Fitting a nanobody to the strands of a B3 domain

The surface this nanobody covers is made mostly of beta strands, with a short loop, and it mixes aromatic, polar and charged side chains with exposed backbone. It belongs to a B3 domain-containing protein of the At2g33720 family, from Phaseoleae, and the sequence shown may be just one domain of it.

Target: MTTMNPQNVQENLETTEQEDDSDPETLESQAGPWKIKKKLQIFDLNKRLLVLKRQAERFVLPVLEASDDEIEKGYEVDIWDVDTKTTHSLIFQKRSKSYVFTGNWNEDFCKRRDLKLYDTVGLYWDPSNKCFDFSVLEVRKDRV

Starting nanobody: EVQLVESGGGLVQAGGSLRLSCVASGIDISNSWMAWYRQPPGNERDWVATIGSARTYYADSVKGRFTVSRDNAKNTLYLQMNSLEPEDTATYYCWDRNSDIWGQGTLVTVSS

Folding the sequences together gives this model.
Amino acid sequence: MTTMNPQNVQENLETTEQEDDSDPETLESQAGPWKIKKKLQIFDLNKRLLVLKRQAERFVLPVLEASDDEIEKGYEVDIWDVDTKTTHSLIFQKRSKSYVFTGNWNEDFCKRRDLKLYDTVGLYWDPSNKCFDFSVLEVRKDRV
Amino acid sequence: EVQLVESGGGLVQAGGSLRLSCVASGIDISNSWMAWYRQPPGNERDWVATIGSARTYYADSVKGRFTVSRDNAKNTLYLQMNSLEPEDTATYYCWDRNSDIWGQGTLVTVSS
């Protein structure tokens, strides 16, 4: 059955990384360095993209030159969309049990890229360019 | 056609200042992801500073001394370099990530 259980929406996010049954490697590096892969849920299709606490602590917080107070107030970060080769910004902010990318998320990502439920997006920190790279990694084939 | 042209380099005493310019033609660099790189003599090209949509970013070796900025009306990227040190000697290049275009470079020599 395809009906989601609302109480378990975030459960799909905790399984973001599938272990390859195979060796690591060359194909996974071709799939990119996407440390944050997220299959979009209904709550991600408006004003914010939810980032799990463990993902934020491993892949976002260590690379930002921001204090805890700045993150609580909202810290503006630059985003490079690798698919469209365009520059955007989002606000990274702490919530009670998680973190979010918010600010221009709806306008510059959801609307601009026509993001839909269950599309998969990726984010990673690019140390060479000092920004987060964004891509739409997978689009559900039955949407238009 | 499309190009980036750096200028403003030259010889300067340690402790001095220079402002580099990177004038874009054939493309609009408003809100582009742009960066300054430098190549010291006989060495690889190193990242210096970046201007994004929201923030500026600096290599640790230049923080507090260099400032990157952009004048959209003049379609020009700047690098203000203060408190110059001999290790800042290099050819400086601008790069526009959105178009993947590099300038030809401008030489900065800092003498002690």
């Amino acid at each position: 059955m395809t009906t989601m259980n609302p109480q378990n929406v975030q459960e799909n996010l905790e399984t973001t990384e599938q272990e390859d049954d195979s060796d690591p490697e060359t194909l996974e590096s071709q799939a990119g360095p996407w440390k944050i892969k997220k299959k979009l849920q209904i709550f991600d299709l408006n004003k914010r993209l939810l980032v799990l606490k463990r993902q934020a602590e491993r892949f976002v917080l260590p690379v930002l030159e921001a204090s805890d107070d700045e993150i609580e107030k909202g810290y503006e970060v630059d985003i490079w969309d690798v698919d469209t080769k365009t520059t955007h910004s989002l606000i990274f902010q702490k919530r009670s049990k998680s973190y979010v990318f918010t600010g221009n998320w709806n306008e510059d990502f959801c609307k601009r890229r026509d993001l839909k439920l269950y599309d998969t997006v990726g984010l990673y920190w690019d140390p060479s360019n000092k920004c987060f790279d964004f891509s739409v990694l997978e689009v559900r084939k039955d949407r238009v | 056609e499309v190009q980036l042209v750096e200028s403003g380099g030259g010889l300067v005493q340690a402790g001095g200042s220079l402002r580099l310019s990177c004038v874009a033609s054939g493309i609009d660099i408003s809100n582009s992801w742009m960066a300054w790189y430098r190549q010291p003599p006989g060495n690889e090209r190193d990242w210096v500073a970046t201007i994004g949509s929201a923030r500026t970013y600096y290599a640790d070796s230049v923080k507090g001394r260099f400032t990157v900025s952009r004048d959209n009306a003049k379609n020009t990227l700047y690098l203000q370099m203060n408190s110059l040190e001999p290790e800042d000697t290099a050819t400086y290049y601008c790069w526009d990530r959105n178009s993947d275009i590099w300038g030809q470079g401008t030489l900065v020599t800092v003498s002690s």

Every structure and outcome here is computed, and none has been checked by experiment. Residues are numbered sequentially along each chain, without an antibody scheme.

At the start, the binder's CDR2 lies along target residues Y75 to D78, and its CDR3 meets target W80, T87, D126, N129 and D133. Binder W33 in CDR1 reaches between these patches, while framework W47 rests against target K130. Each mutant is made from the incumbent, the best design so far, and compared with it.

What does N98→Y do in CDR3? The predicted effect is about neutral, and the incumbent stays. The asparagine lies against target W80 and hydrogen-bonds to T87, whereas the tyrosine leans on target K85. Binder W33 also loses its hold on T87, so the new contact may roughly offset the losses.

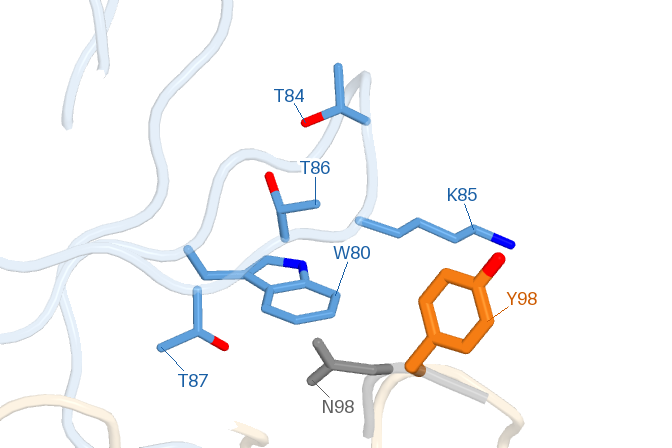
N98→Y near target W80, K85 and T87, with the old side chain gray, the new one orange and target residues blue. Throughout, dashed lines are the polar contacts of just the one model drawn; the discussion ignores those that don't recur across predictions.

How does G52→R/N98→H fare? It underperforms badly in silico, with no reliable placement on the target. Binder G52 in CDR2 only grazes target D78, and there may be no room for arginine, however suitable its charge. But the contacts of binder N98 are also at stake, so neither mutation can be blamed alone.

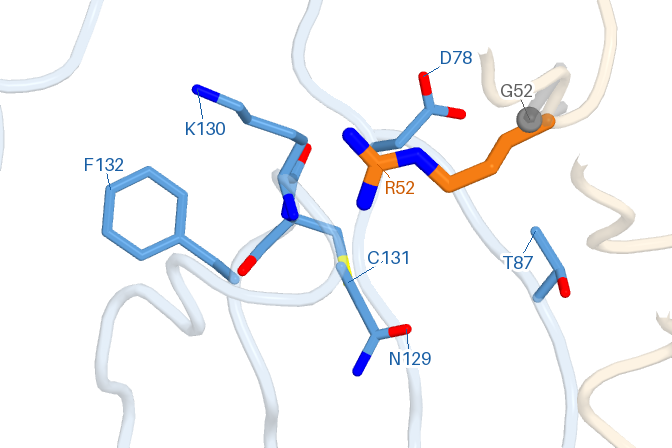
G52→R overlaid on the incumbent's pose, near target D78, T87 and N129 to F132.

Can one ring replace another, as in Y57→H? This mutant is far inferior by the score, and its pose is uncertain. Y57 in CDR2 hydrogen-bonds to target D78 and lies against K130. The smaller histidine may lack the reach or surface to fill that place.

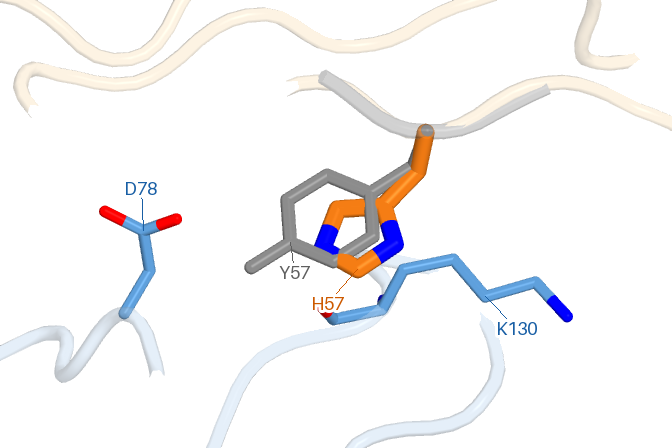
Y57→H overlaid on the incumbent's pose, beside target D78 and K130.

What about R97→K, which keeps the charge? The predicted effect is strongly negative, and no dependable complex emerges. R97 in CDR3 forms salt bridges with target D126 and D133 while resting on W80 and N129. Its flat, branched guanidinium group probably serves these partners together in a way that lysine's amine cannot.

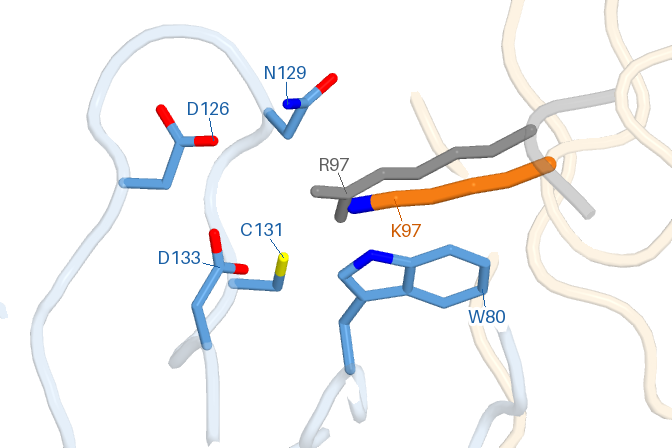
R97→K among target W80, D126, N129 and D133.

What happens in CDR2 with R55→N? It underperforms in silico. Asparagine preserves the hydrogen bond to the backbone of target E76 and the main-chain bond to D78, but it no longer lies against target Y75. That suggests the long arginine side chain contributes by covering the aromatic ring.

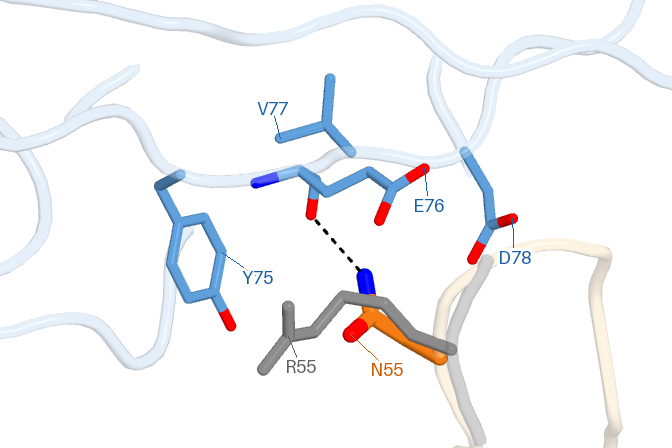
R55→N beside target Y75 to D78.

How much does the added methyl group of S53→T matter? The mutant is far inferior by the score and cannot be placed with confidence. Binder S53 bonds through its backbone to target D78 and touches H88. Branching so near the main chain may disturb that fit.

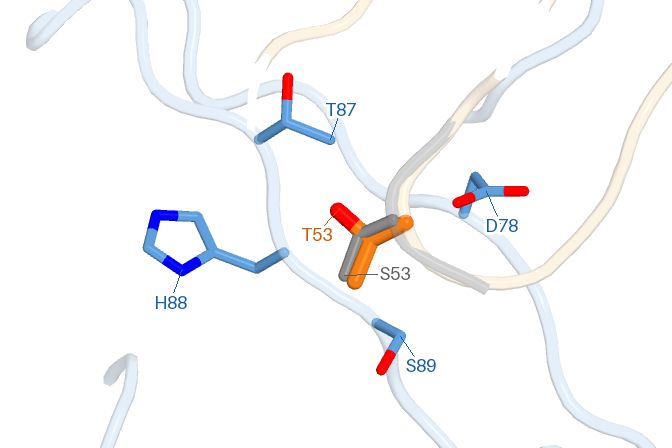
S53→T near target D78, T87, H88 and S89.

What comes of W33→Y/W95→R? The predicted effect is positive, and this becomes the incumbent. Binder Y33 gives up tryptophan's contact with target W80 and its backbone bond to T87, but hydrogen-bonds to the backbone of N129 and K130. In CDR3, R95 bonds to target N129, which W95 only brushed. Elsewhere, binder S53 gains bonds to target D78 and H88, and binder N98 loses its bond to T87. Polar partners seem to suit the region around N129, though the credit cannot be divided between the mutations.

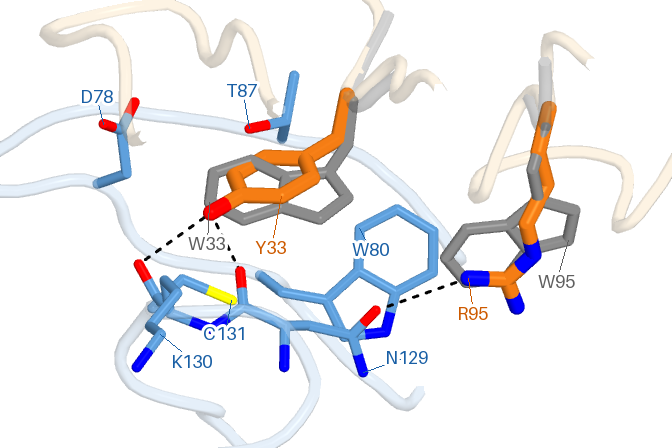
W33→Y/W95→R with target D78, W80, T87 and N129 to C131.

And S32→G/R55→F? This pair underperforms by a wide margin in silico, leaving the pose unresolved. Phenylalanine cannot supply the side-chain hydrogen bonds that binder R55 now makes to target Y75 and E76. Binder S32 hardly meets target T87, but glycine could loosen CDR1, so either mutation may contribute.

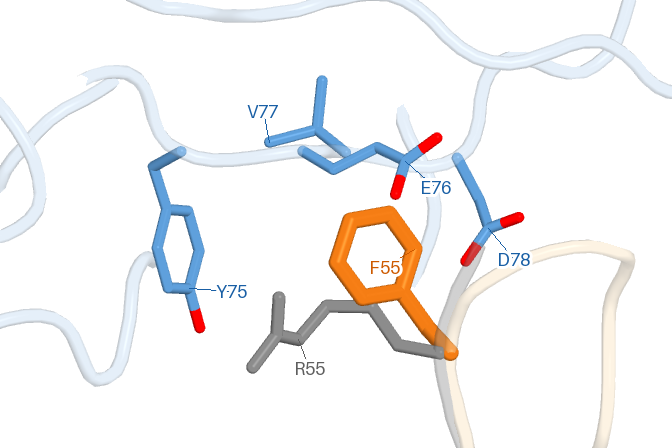
R55→F overlaid on the incumbent's pose, along target Y75 to D78.

What if an amide becomes an acid, with N98→D? The predicted effect is sharply negative, with no trustworthy pose. Binder N98 now simply rests on target W80, and tyrosine was tolerated here earlier. The trouble may therefore be the cost of partly burying a negative charge.

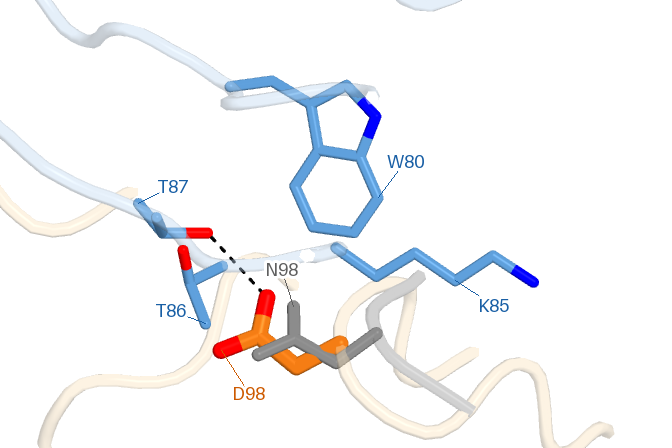
N98→D near target W80, K85, T86 and T87.

How does Y57→D compare? It is much inferior by the score, and the complex is poorly defined. Aspartate might seem a partner for target K130, but it removes the ring lying against that lysine and probably repels target D78, to which the tyrosine bonds.

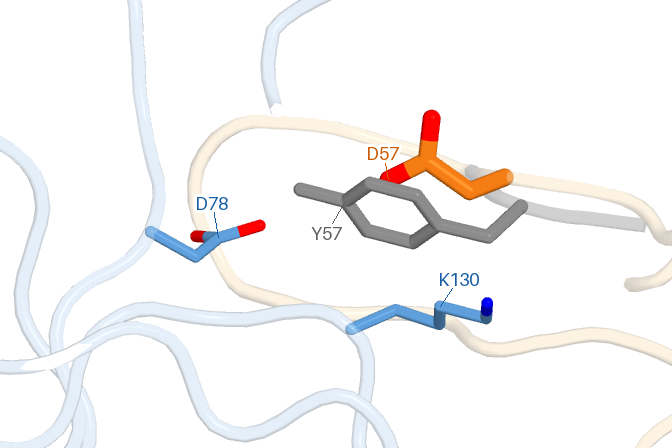
Y57→D beside target D78 and K130.

What follows from R95→T? The mutant heavily underperforms in silico and finds no convincing position. Threonine is probably too short to reach target N129 as the arginine does. This supports a role for binder R95 in the incumbent, without showing that it alone produced the earlier gain.

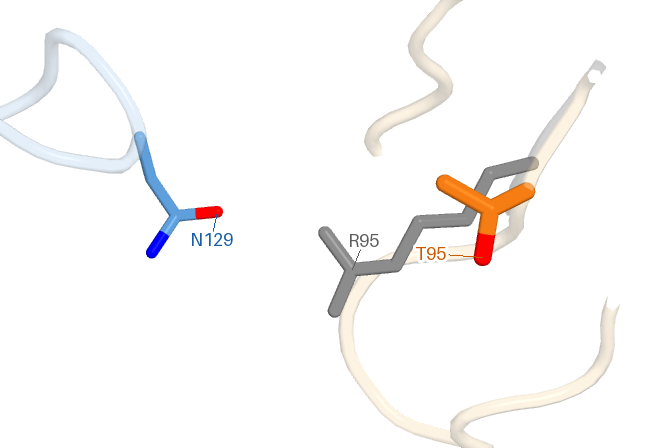
R95→T next to target N129.

Where does S53→L lead? It outperforms the incumbent in silico and is carried forward. Leucine sheds serine's side-chain hydrogen bonds, keeps the backbone bond to target D78 and settles against T87 and H88, while binder A54 gains contact with target V77. Leucine branches farther out than threonine, which may explain their different outcomes, although they were tried in different backgrounds.

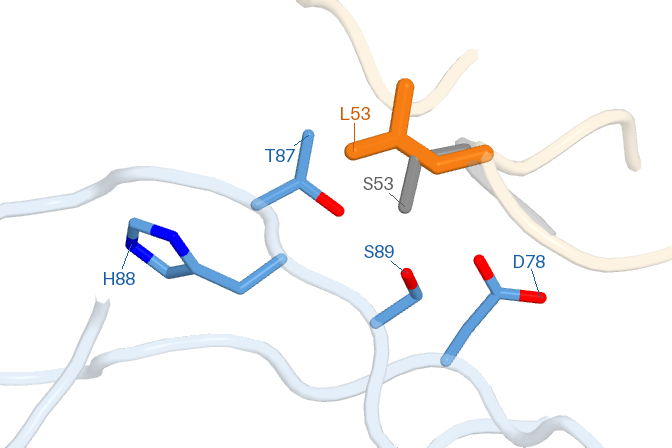
S53→L among target D78, T87, H88 and S89.

With L53 in place, what does Y57→D do? The predicted effect is again strongly negative, and the placement unreliable. Binder Y57 still contacts target D78 and K130 in the incumbent, so the same loss of a ring and likely repulsion could apply.

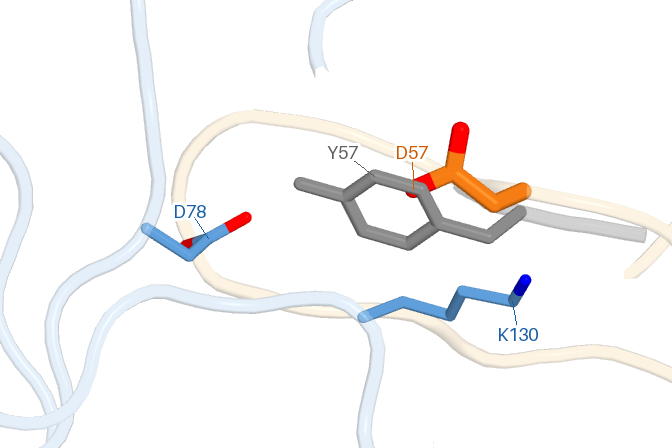
Y57→D shown with target D78 and K130.

What about a pair of tyrosines, G52→Y/R55→Y? The result is far inferior by the score, with no credible pose. A ring at binder position 52 may crowd the approach to target D78, and replacing R55 puts its contacts with target Y75 at risk. These effects cannot be separated.

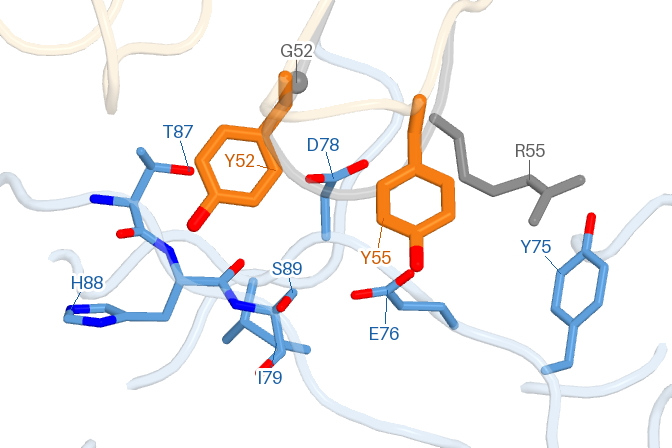
G52→Y/R55→Y overlaid on the incumbent's pose, near target Y75, E76, D78 and H88.

How does CDR1 respond to Y33→L? The mutant is superior by the score and becomes the incumbent. Leucine loses the bonds to the backbone of target N129 and K130, keeps touching C131 and restores the main-chain bond to T87. Binder N98 gains contact with target T86 and a bond to the T87 backbone, while binder Y57 loses its bond to D78. The smaller side chain may let the nanobody sit better against the strand carrying T87.

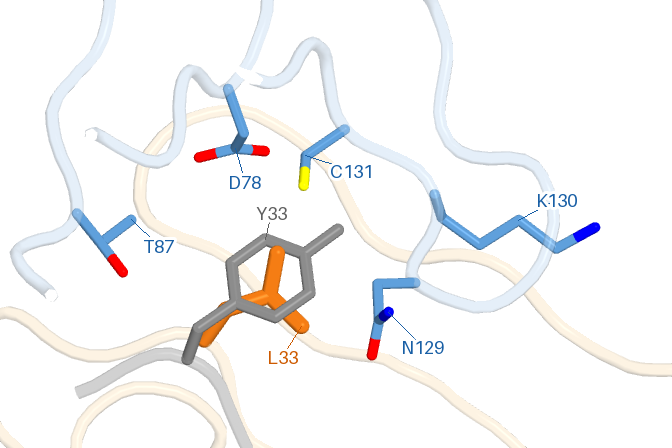
Y33→L with target D78, T87 and N129 to C131.

What does R97→V bring? It underperforms severely in silico. Valine merely skims target N129, losing the salt bridges to D126 and D133 and the contact with W80. Binder N98 also loses its new contacts with target T86 and T87. A short hydrophobic side chain appears ill suited to this acidic patch.

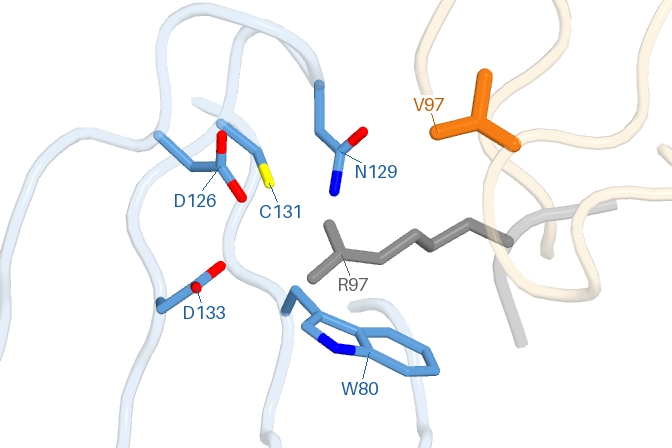
R97→V among target W80, D126, N129 and D133.

The best design overall carries W33→L/S53→L/W95→R. It is far superior to the start by the score, and its interface is predicted with confidence.

Final nanobody: EVQLVESGGGLVQAGGSLRLSCVASGIDISNSLMAWYRQPPGNERDWVATIGLARTYYADSVKGRFTVSRDNAKNTLYLQMNSLEPEDTATYYCRDRNSDIWGQGTLVTVSS

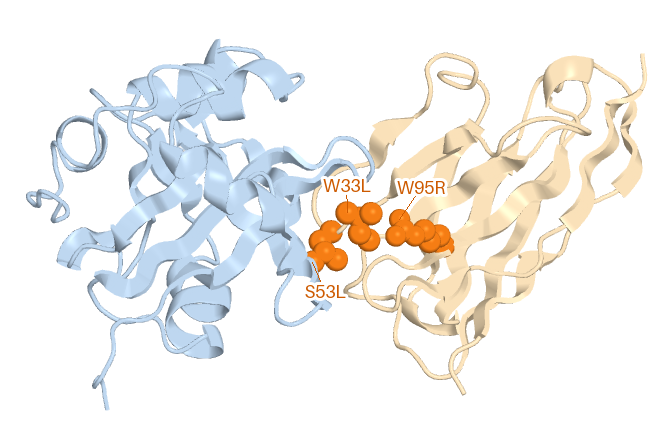
The final complex, with the target pale blue, the binder pale orange and side chains that differ from the start as orange spheres.

What, then, does this target want from a binder? The predictions favor arginine at binder position 97, against target D126, D133 and W80, at 95, reaching target N129, and at 55, covering target Y75. They favor leucine at 33, by target C131, and at 53, by target T87 and H88. Tyrosine is preferred at 57, where it joins binder W47 and T50 around target K130, although its bond to D78 appears dispensable. The backbone of binder residues 53 to 55 holds target D78, and a neutral asparagine at 98 bonds to target W80 and T87.

The predictions disfavor lysine or valine at 97, threonine at 53 or 95, asparagine at 55, histidine at 57, and aspartate at 57 or 98. Bulky residues at 52, aromatic ones at 55 and glycine at 32 also call for caution, though they were tried only alongside other mutations.